# Designing an Antibody Fv Against an ABM Domain-Containing Protein

The target is an ABM domain-containing protein from Lactobacillales, and the sequence shown may be only one domain of it. The binder is an antibody Fv. Residues with the prefix H: (heavy chain) or L: (light chain) belong to the binder, and those without a prefix belong to the target. Numbering runs sequentially along each chain.

Target sequence: MIIINVLLKVKEEKREEFLVFVEDLVNKSRQDEGALFYDCLESLDTRNQFMIIENWRDQAAIDKHNATDHLKKFLAEIDPYLSADKELKKVEYQG

Starting design: VH: QVQLKQSDAELVKPGASVKISCKASGYTFTDYLIHWVKQKPEQGLDWIGYIDPDDGTVKYNEKFKDKVTLTADKSSSTASMHLNSLTSEDSAVYFCKRLHYGGSYWGQGTTLTVSS VL: DILMTQSHKFMSTSVGDRVSITCKASQDIVYFLAWYQQKPGRSPKVLIYSGSNRHTGVPDRFTGSGSGTDFTLTISNVQSEDLTDYFCQQDLLQQKTFGVGTKLELK

Folding the sequences together gives this model.
């Protein structure tokens, strides 16, 4: 199993557009083959700080996800929403 | 089909200014950043900056911020890069590119030659 | 800033060989690495995106591998048209940075 966490810090003036934008990604990504978990959560203590939490069966599932139109669109369009660069962690374990 | 068509090659004198254009077609111009990249013949690629065509927000590589001004015109779907105070070090091929993963959306390049 | 290092500016090979071109990032970029091919006088063409995903129409002799800081482009069964320039780019940060390139030459 492979875990990916994506930290996103969003500009206040872009928040409402971002919520619509990321909901589309989440809804489509949950249907991707090998997606075991996919959600976007907001920090309780820090407004506009979000984390996308992704659990994938294996690397092949991630490779297919990375080729989808919804992920390509997200990565191409996300930067204008952000107040800081996105941060990612990827962890593989025998889970 | 997504296309980025750049303006023609330029031959200019030192101290002049030039504008290089990049006309987009085949997609919604305001949905994607336009990045600009400099390439000298025997050297690597240097990222110049980007513009968000929707609101005009720009980000520059620090080494180009006093050299370059990026603009975008929604009505013509055209991004432009203005270079000022040209020297021979500005002679290069300049590319525009749309931010994209999994595709190749580069302009054809614009050759700028700065010669006395 | 994320520095992208390609340790070899030139590599010699023969048609039909297997060659590997390396790229190292100065900090963890997960899989946000693209490989480009560029022929003289042409704009760059993406071969590999997201570390290992082949762009549509790219021959399967081109393979991207690695994650974190160390990435490899492998060309199996090198063809004469493959004897050109290859460079990597990180796609993690808004400020893009590029490797200086590796020129693949005939041995």
């Amino acid at each position: 199993m492979i875990i990916i966490n994506v930290l996103l810090k969003v500009k206040e003036e872009k928040r409402e557009e971002f919520l619509v934008f990321v909901e589309d990604l989440v809804n489509k990504s949950r249907q991707d083959e090998g997606a075991l978990f996919y959600d976007c959560l907001e920090s309780l203590d820090t407004r506009n700080q979000f984390m996308i939490i992704e659990n994938w069966r294996d690397q092949a599932a991630i490779d297919k996800h990375n080729a989808t139109d919804h992920l390509k669109k997200f990565l191409a369009e996300i930067d204008p929403y952000l107040s800081a660069d996105k941060e990612l962690k990827k962890v593989e374990y025998q889970g | 089909q997504v296309q980025l068509k750049q303006s023609d090659a330029e031959l200019v004198k030192p101290g002049a200014s030039v504008k290089i254009s990049c006309k987009a077609s085949g997609y919604t111009f305001t949905d994607y950043l336009i990045h600009w990249v400099k390439q000298k013949p025997e050297q690597g690629l240097d990222w110049i900056g980007y513009i968000d065509p929707d609101d005009g927000t720009v980000k520059y590589n620090e080494k180009f911020k006093d050299k370059v001004t990026l603009t975008a015109d929604k009505s013509s779907s055209t991004a432009s890069m203005h270079l000022n105070s040209l020297t021979s070090e500005d002679s290069a091929v300049y590319f525009c590119k749309r931010l994209h993963y999994g595709g190749s959306y580069w302009g054809q390049g614009t050759t700028l030659t700065v010669s006395s | 800033d994320i520095l992208m290092t390609q340790s070899h500016k030139f590599m010699s090979t023969s048609v039909g060989d297997r060659v590997s071109i390396t790229c190292k990032a100065s900090q963890d970029i997960v899989y946000f690495l693209a490989w480009y091919q560029q022929k003289p006088g042409r704009s760059p063409k993406v071969l590999i995106y997201s570390g290992s995903n082949r762009h549509t129409g790219v021959p399967d002799r081109f393979t991207g591998s690695g994650s974190g800081t160390d990435f490899t482009l492998t060309i199996s069964n090198v063809q004469s048209e493959d004897l050109t320039d290859y460079f990597c780019q990180q796609d993690l940060l808004q400020q893009k940075t590029f490797g200086v390139g590796t020129k693949l030459e005939l041995k």

The structures and binding outcomes described here all came from a structure prediction model, not from experiment. Whether any of these designs really binds is unknown.

In the starting model, the binder sat across helical residues from E13 to P80, the loop from D79 to K86, and the strand from E87 to K90. This surface is rich in lysine, with acidic and greasy residues between. On the heavy chain, H:Y32 in CDR-H1 lay against A76 and hydrogen-bonded to E77, while H:D55 in CDR-H2 formed a salt bridge with K14. On the light chain, L:F32 in CDR-L1 rested on L75, K86 and L88, and CDR-L3 ran along the loop. Each design below altered the running best, which changed only when a design was predicted to beat it.

1. Design 1 carried H:L99→M/L:L92→D, one swap in each chain's third CDR. It was likely a setback, so the starting design remained the running best. H:L99 had made only light contact with L75, A76 and D79. L:L92 had lain against K86 and L88, with a backbone hydrogen bond to K86. The variant's own placement was too uncertain to read. One plausible reason is that aspartate gave up greasy contact with L88.

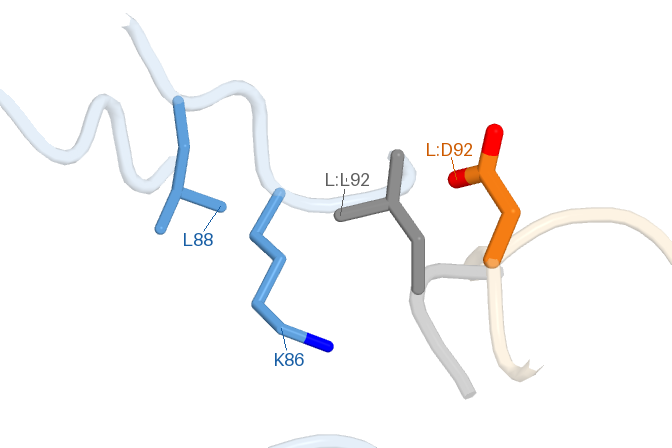
L:L92→D, modelled onto the earlier design's pose, with the old side chain in gray, the new one in orange and target residues K86 and L88 in blue. Dashes in these pictures mark polar contacts in a single prediction; the text goes by what most predictions agree on, which may be fewer bonds.

2. Design 2 carried L:Q94→R in CDR-L3. What it did to predicted binding, relative to the running best, was improve it, and it became the new running best. Glutamine had hydrogen-bonded to the backbone of D79. Arginine instead reached the backbone of L82, touched D79 and A84, and formed a salt bridge with D85, while the backbone hydrogen bond to D85 stayed. The new pairing of opposite charges probably helped.

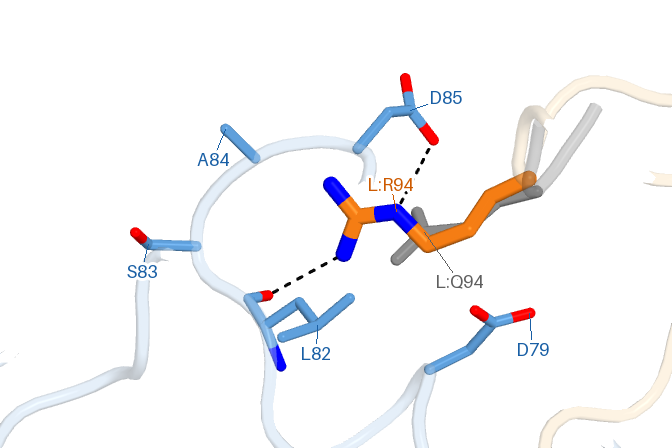
L:Q94→R beside target residues D79, L82, S83, A84 and D85.

3. Design 3 carried H:Y101→D in CDR-H3. With it installed, the binder was predicted to prove about equivalent, and the running best stayed as it was. The tyrosine had lain across K72 and K73, whereas the aspartate only grazed K72 and A76. Its negative charge near lysines may have offset the lost contact, though no salt bridge appeared in the model.

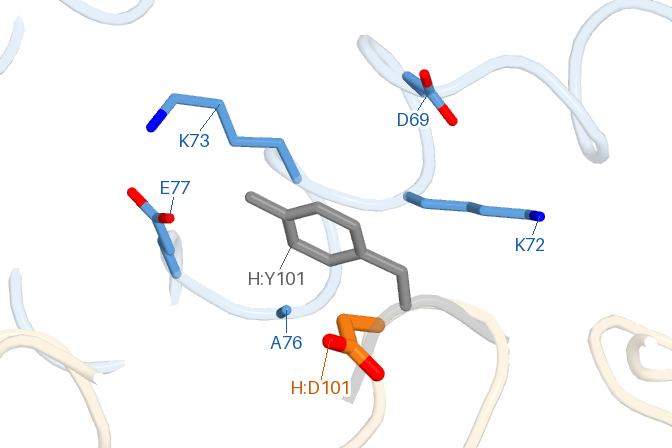
H:Y101→D near target residues D69, K72, K73, A76 and E77.

4. Design 4 carried H:G102→A, the next position along CDR-H3. It was likely a severe setback, and the running best was kept. The glycine had made only slight contact with K72, and the variant gave no dependable pose, so contacts do not explain so large a loss. Glycine allows backbone shapes that alanine resists, so the loop itself may have been disturbed.

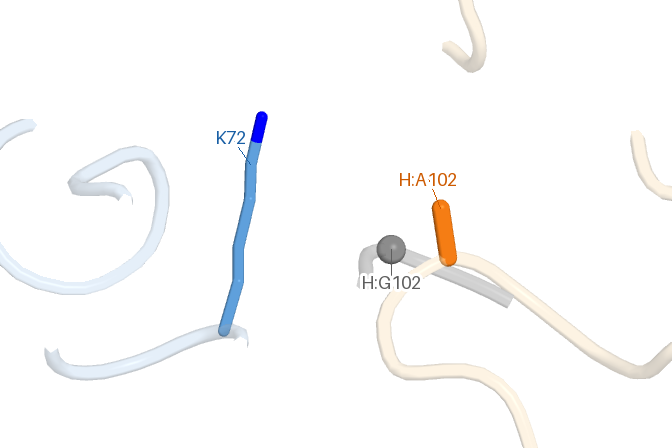
H:G102→A near target residue K72.

5. Design 5 carried H:D52→Y/L:Y31→R/L:F32→T/L:D91→G, spanning CDR-H2, CDR-L1 and CDR-L3. What it did to predicted binding was reduce it drastically, and the running best was kept. H:D52 had held a salt bridge with K11, L:Y31 had hydrogen-bonded to N66, L:F32 had covered L75, K86 and L88, and L:D91 had made a backbone hydrogen bond to K86. No new contacts could be read with confidence. Losing a negative charge and an aromatic ring together may account for much of the fall, but the four swaps cannot be separated.

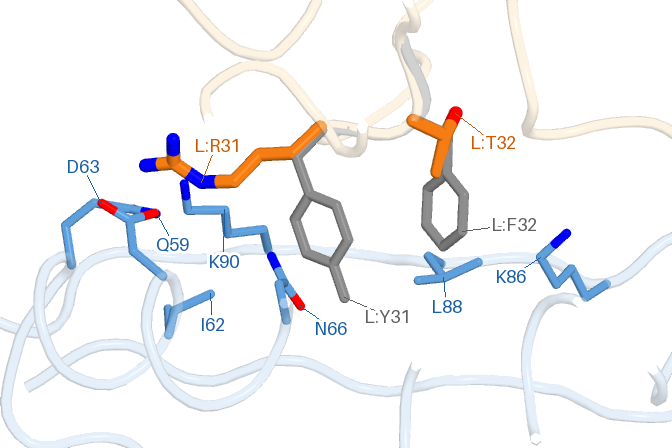
L:Y31→R and L:F32→T, modelled onto the earlier design's pose, with target residues Q59, I62, D63, N66, K86, L88 and K90.

6. Design 6 carried H:Y32→F/L:Y31→L, one swap in each chain's first CDR. With both installed, the binder was predicted to prove far inferior, and the running best stood. H:Y32 had touched A76 and E77 and hydrogen-bonded to E77; L:Y31 had touched and hydrogen-bonded to N66. The new pose was unreliable. Phenylalanine has no hydroxyl with which to keep the bond to E77, which may have contributed, but neither swap was tested alone.

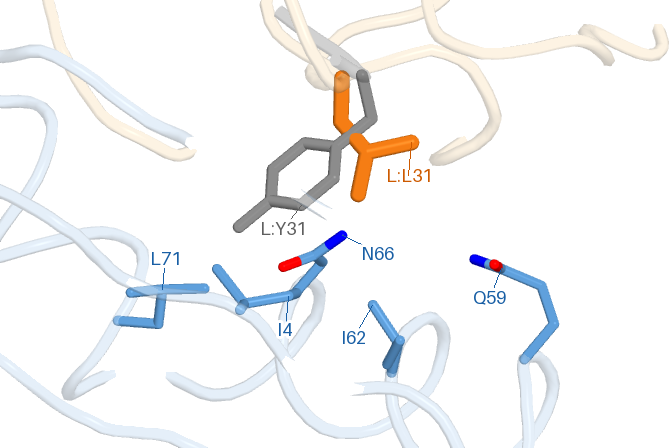
L:Y31→L, modelled onto the earlier design's pose, with target residues I4, Q59, I62, N66 and L71.

7. Design 7 carried H:D31→L/H:L33→R/L:Y31→F/L:N53→Y, spread over CDR-H1, CDR-L1 and CDR-L2. It was likely a severe setback, and the running best was retained. H:D31 had made faint contact with E77 and P80, H:L33 had rested on D79 and P80, L:Y31 had bonded to N66, and L:N53 had hydrogen-bonded to the backbone of D63. The model did not settle on a trustworthy arrangement. Placing a charged arginine where leucine had met P80 may have hurt, but any of the four could be responsible.

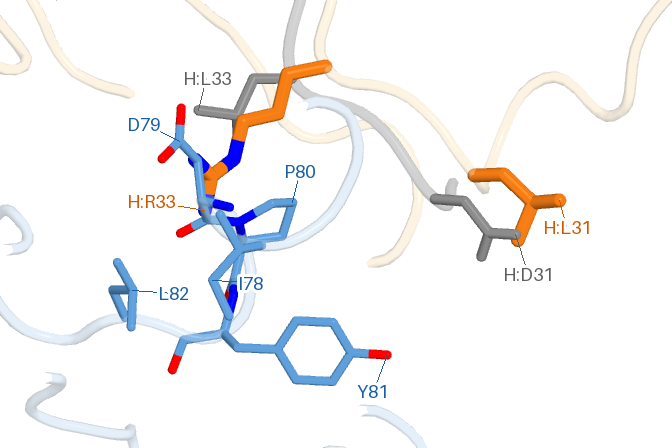
H:D31→L and H:L33→R, modelled onto the earlier design's pose, with target residues I78, D79, P80, Y81 and L82.

8. Design 8 carried H:Y101→P/L:Y31→F, in CDR-H3 and CDR-L1. What it did to predicted binding was improve it, and it became the new running best. The proline traded the tyrosine's contact with K73 for one with A76 and kept K72. The phenylalanine stayed against N66 but lost the hydrogen bond. The contacts do not clearly explain the gain, though that bond was evidently dispensable in this pairing.

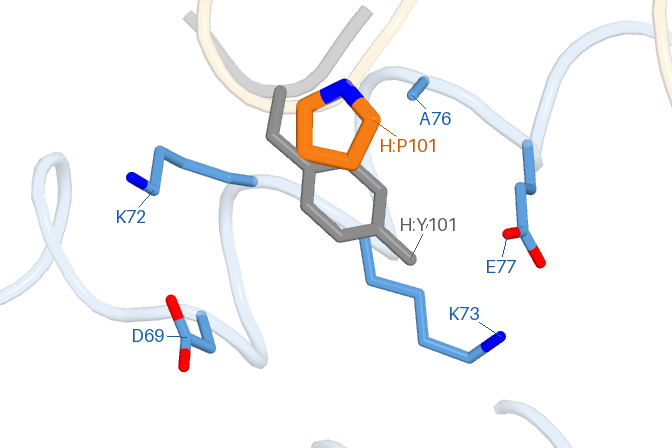
H:Y101→P near target residues D69, K72, K73, A76 and E77.

9. Design 9 carried H:Y32→R/H:D55→Y, in CDR-H1 and CDR-H2. With both installed, the binder was predicted to prove far inferior, and the running best was unchanged. H:Y32 had touched A76 and hydrogen-bonded to E77. H:D55 had formed a salt bridge with K11, despite lying near the like charge of E13. The variant's contacts were unresolved. Tyrosine cannot replace aspartate's charge opposite K11, a likely part of the loss.

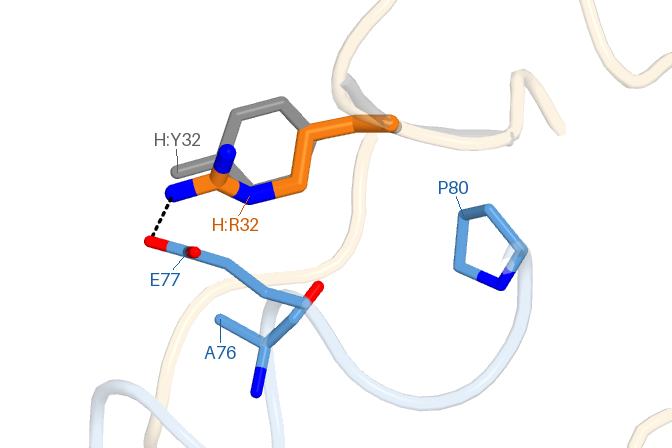
H:Y32→R near target residues A76, E77 and P80.

10. Design 10 carried H:Y32→R/L:V30→S, in the first CDR of each chain. It was likely a severe setback, and the running best stayed in place. H:Y32 had the same contacts with A76 and E77 as before, and L:V30 had lain against L88 and K90. Again no firm pose emerged. Both swaps removed nonpolar surface, which may have weakened the fit, but their effects cannot be divided.

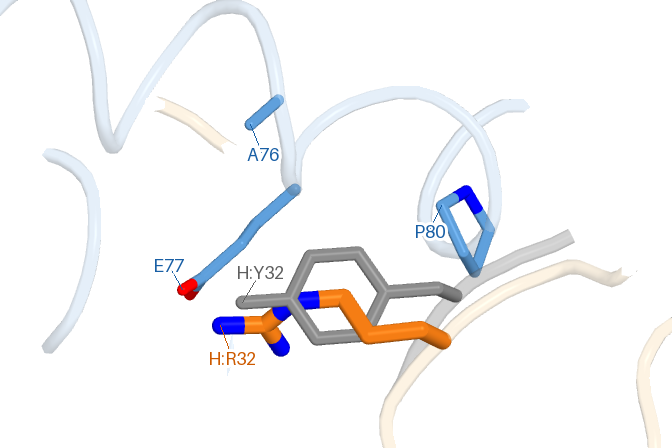
H:Y32→R, modelled onto the earlier design's pose, with target residues A76, E77 and P80.

11. Design 11 carried L:Y49→F/L:L93→F, in the light-chain framework and CDR-L3. What it did to predicted binding was reduce it, and the running best was kept. Position 49 still touched K72 and position 93 still touched D85, so the listed contacts do not explain the loss. Perhaps phenylalanine, which is wholly nonpolar, suited neither charged neighbor.

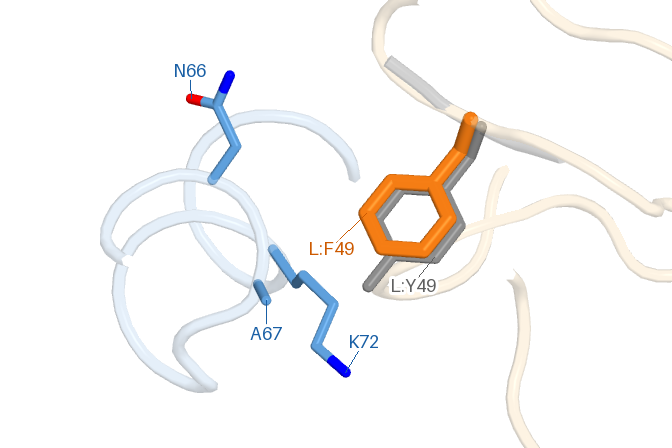
L:Y49→F near target residues N66, A67 and K72.

12. Design 12 carried H:L99→K/L:V30→F/L:L92→Y/L:L93→T, in CDR-H3, CDR-L1 and CDR-L3. With all four installed, the binder was predicted to prove superior, and it became the new running best. H:K99 kept A76, hydrogen-bonded to the backbone of L75 and formed a salt bridge with D79. L:F30 added K89 to L88 and K90. L:Y92 kept its backbone bond to K86, covered K86 and L88, and hydrogen-bonded to the backbone of L88. L:T93 still touched D85. The added charge pairing and aromatic surface probably helped, though no single swap can claim the gain.

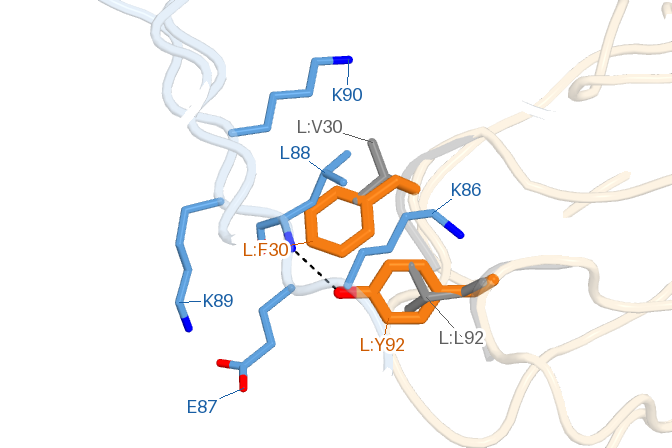
L:V30→F and L:L92→Y near target residues K86, E87, L88, K89 and K90.

13. Design 13 carried H:D54→E/L:D91→I, in CDR-H2 and CDR-L3. It was likely a severe setback, and the running best was kept. H:D54 had formed a salt bridge with K14; the glutamate still touched K14 but lost that pairing. Position 91 made slight contact with K86 before and after. Glutamate has the same charge but is longer, so its extra length may have suited this spot poorly.

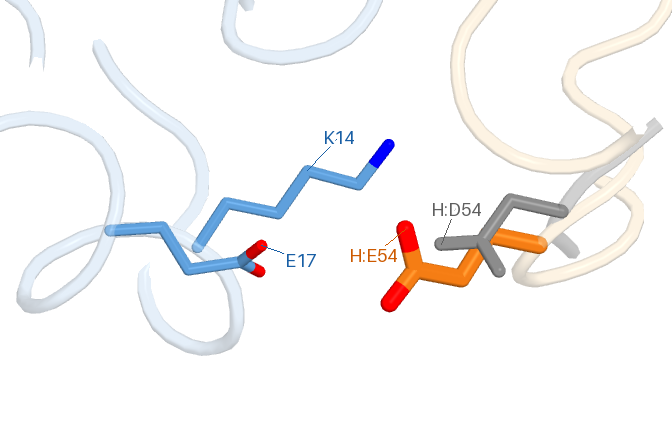
H:D54→E near target residues K14 and E17.

14. Design 14 carried L:Y92→L/L:R94→Q, both in CDR-L3. What it did to predicted binding was reduce it drastically, and the running best stood. The binder shifted to a different pose. L:L92 kept only L88, losing K86 and both hydrogen bonds. L:Q94 bonded to the backbone of D85 and touched E87, but lost the salt bridge and its reach to D79, L82 and A84. Losing arginine's charge and tyrosine's polar group probably both mattered.

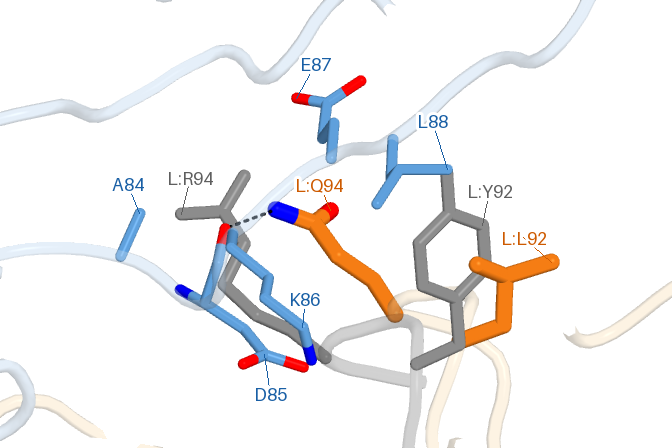
L:Y92→L and L:R94→Q, with the old binder laid onto the new pose, near target residues A84, D85, K86, E87 and L88.

15. Design 15 carried H:P101→A/L:Y92→I, in the two third CDRs. With both installed, the binder was predicted to prove far inferior, and the running best was unchanged. The alanine kept K72 but lost A76. The isoleucine kept L88 and the backbone bond to K86, but lost its side-chain contact with K86 and the hydrogen bond to the backbone of L88. Isoleucine has no polar group to make that bond, a likely contributor.

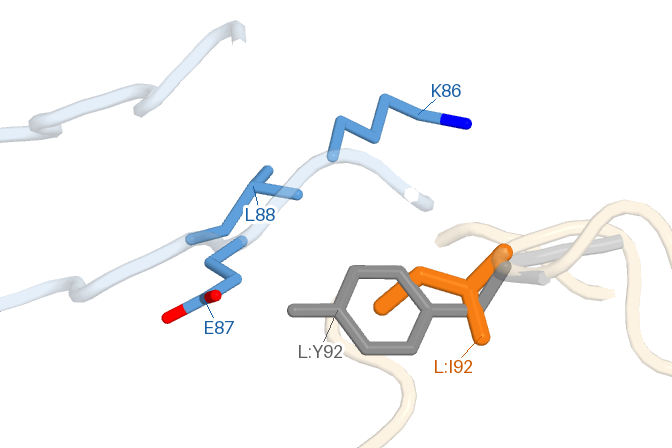
L:Y92→I near target residues K86, E87 and L88.

16. Design 16 carried H:D31→K/L:N53→L, in CDR-H1 and CDR-L2. It was likely an improvement, and it became the new running best. H:D31 had only grazed E77 and P80, while the lysine formed a salt bridge with E17. L:N53 had loosely touched D63, N66 and A67, while the leucine settled on A67. Elsewhere, H:T57 gained a hydrogen bond to K11 and L:R94 a contact with L82. Matching charge to charge and greasy to greasy probably helped, though the shares are unknown.

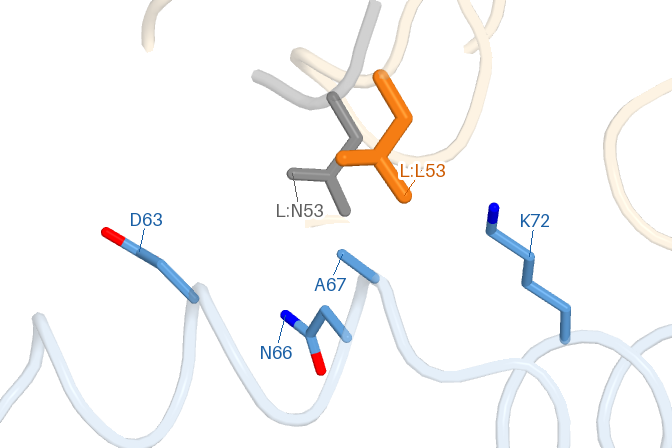
L:N53→L near target residues D63, N66, A67 and K72.

17. Design 17 carried L:F30→V/L:Y92→L, in CDR-L1 and CDR-L3. What it did to predicted binding was reduce it drastically, and the running best was kept. The valine still touched L88 and K90. L:L92 kept K86 and the backbone bond to it, but lost L88 and the hydrogen bond to its backbone. Farther away, H:T57 lost its bond to K11, and H:K99 came near the like charge of K86. The loss of aromatic surface at both positions may have loosened the fit.

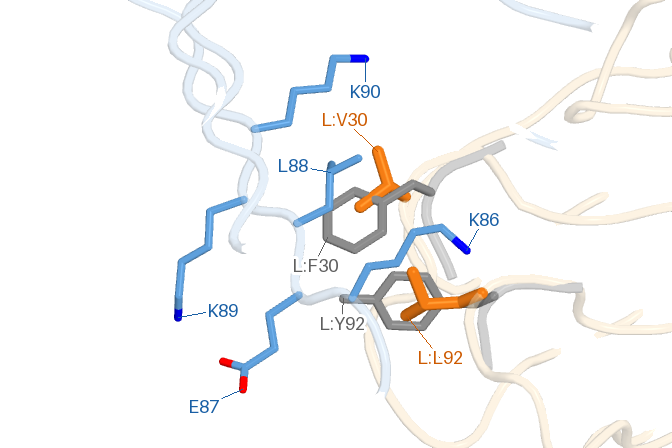
L:F30→V and L:Y92→L near target residues K86, E87, L88, K89 and K90.

The overall best was design 16, predicted to be far better than the starting design.

Final design: VH: QVQLKQSDAELVKPGASVKISCKASGYTFTKYLIHWVKQKPEQGLDWIGYIDPDDGTVKYNEKFKDKVTLTADKSSSTASMHLNSLTSEDSAVYFCKRKHPGGSYWGQGTTLTVSS VL: DILMTQSHKFMSTSVGDRVSITCKASQDIFFFLAWYQQKPGRSPKVLIYSGSLRHTGVPDRFTGSGSGTDFTLTISNVQSEDLTDYFCQQDYTRQKTFGVGTKLELK

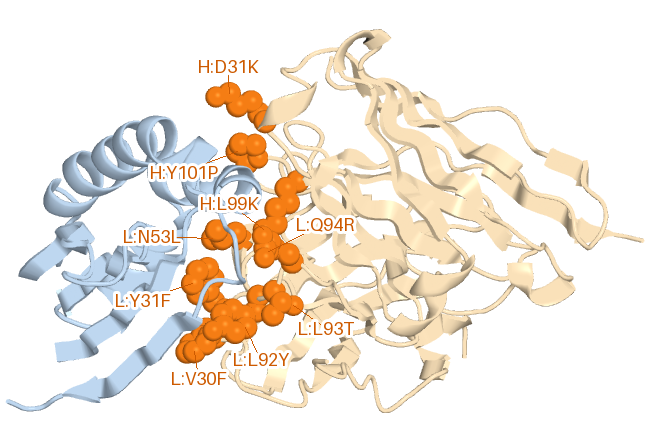
The whole final complex, with the target in pale blue, the binder in pale orange and the side chains that differ from the start shown as orange spheres.

What this target wants from a binder, so far as the predictions go, is charge matched to charge around a greasy and aromatic center. In CDR-H2, they favor aspartates at H:52, H:54 and H:55, facing K11 and K14. Every replacement tried there came with a steep predicted loss, even glutamate at H:54, though always alongside other swaps. Lysines at H:31 and H:99 suit E17 and D79, but each arrived in a group.

The clearest single lesson is arginine at L:94, which improved the prediction by itself while pairing with D85. Tyrosine at L:92 is also favored, against K86 and L88: leucine and isoleucine both accompanied large losses, again in company. Aromatic residues at L:30 and L:32 fit the surface around L88, and leucine at L:53 fits A67.

Tyrosine at H:32 is best left alone beside A76 and E77, as is leucine at H:33 beside P80, with the same caution about grouped swaps. Position L:31 accepts phenylalanine in a good background, and H:101 is fairly tolerant, since aspartate made little difference and proline joined a gain. Glycine at H:102 should be kept, because alanine alone brought a large predicted loss. The main things to avoid are removing acids that face the lysines, trimming the aromatic light-chain surface, and putting phenylalanine at both L:49 and L:93.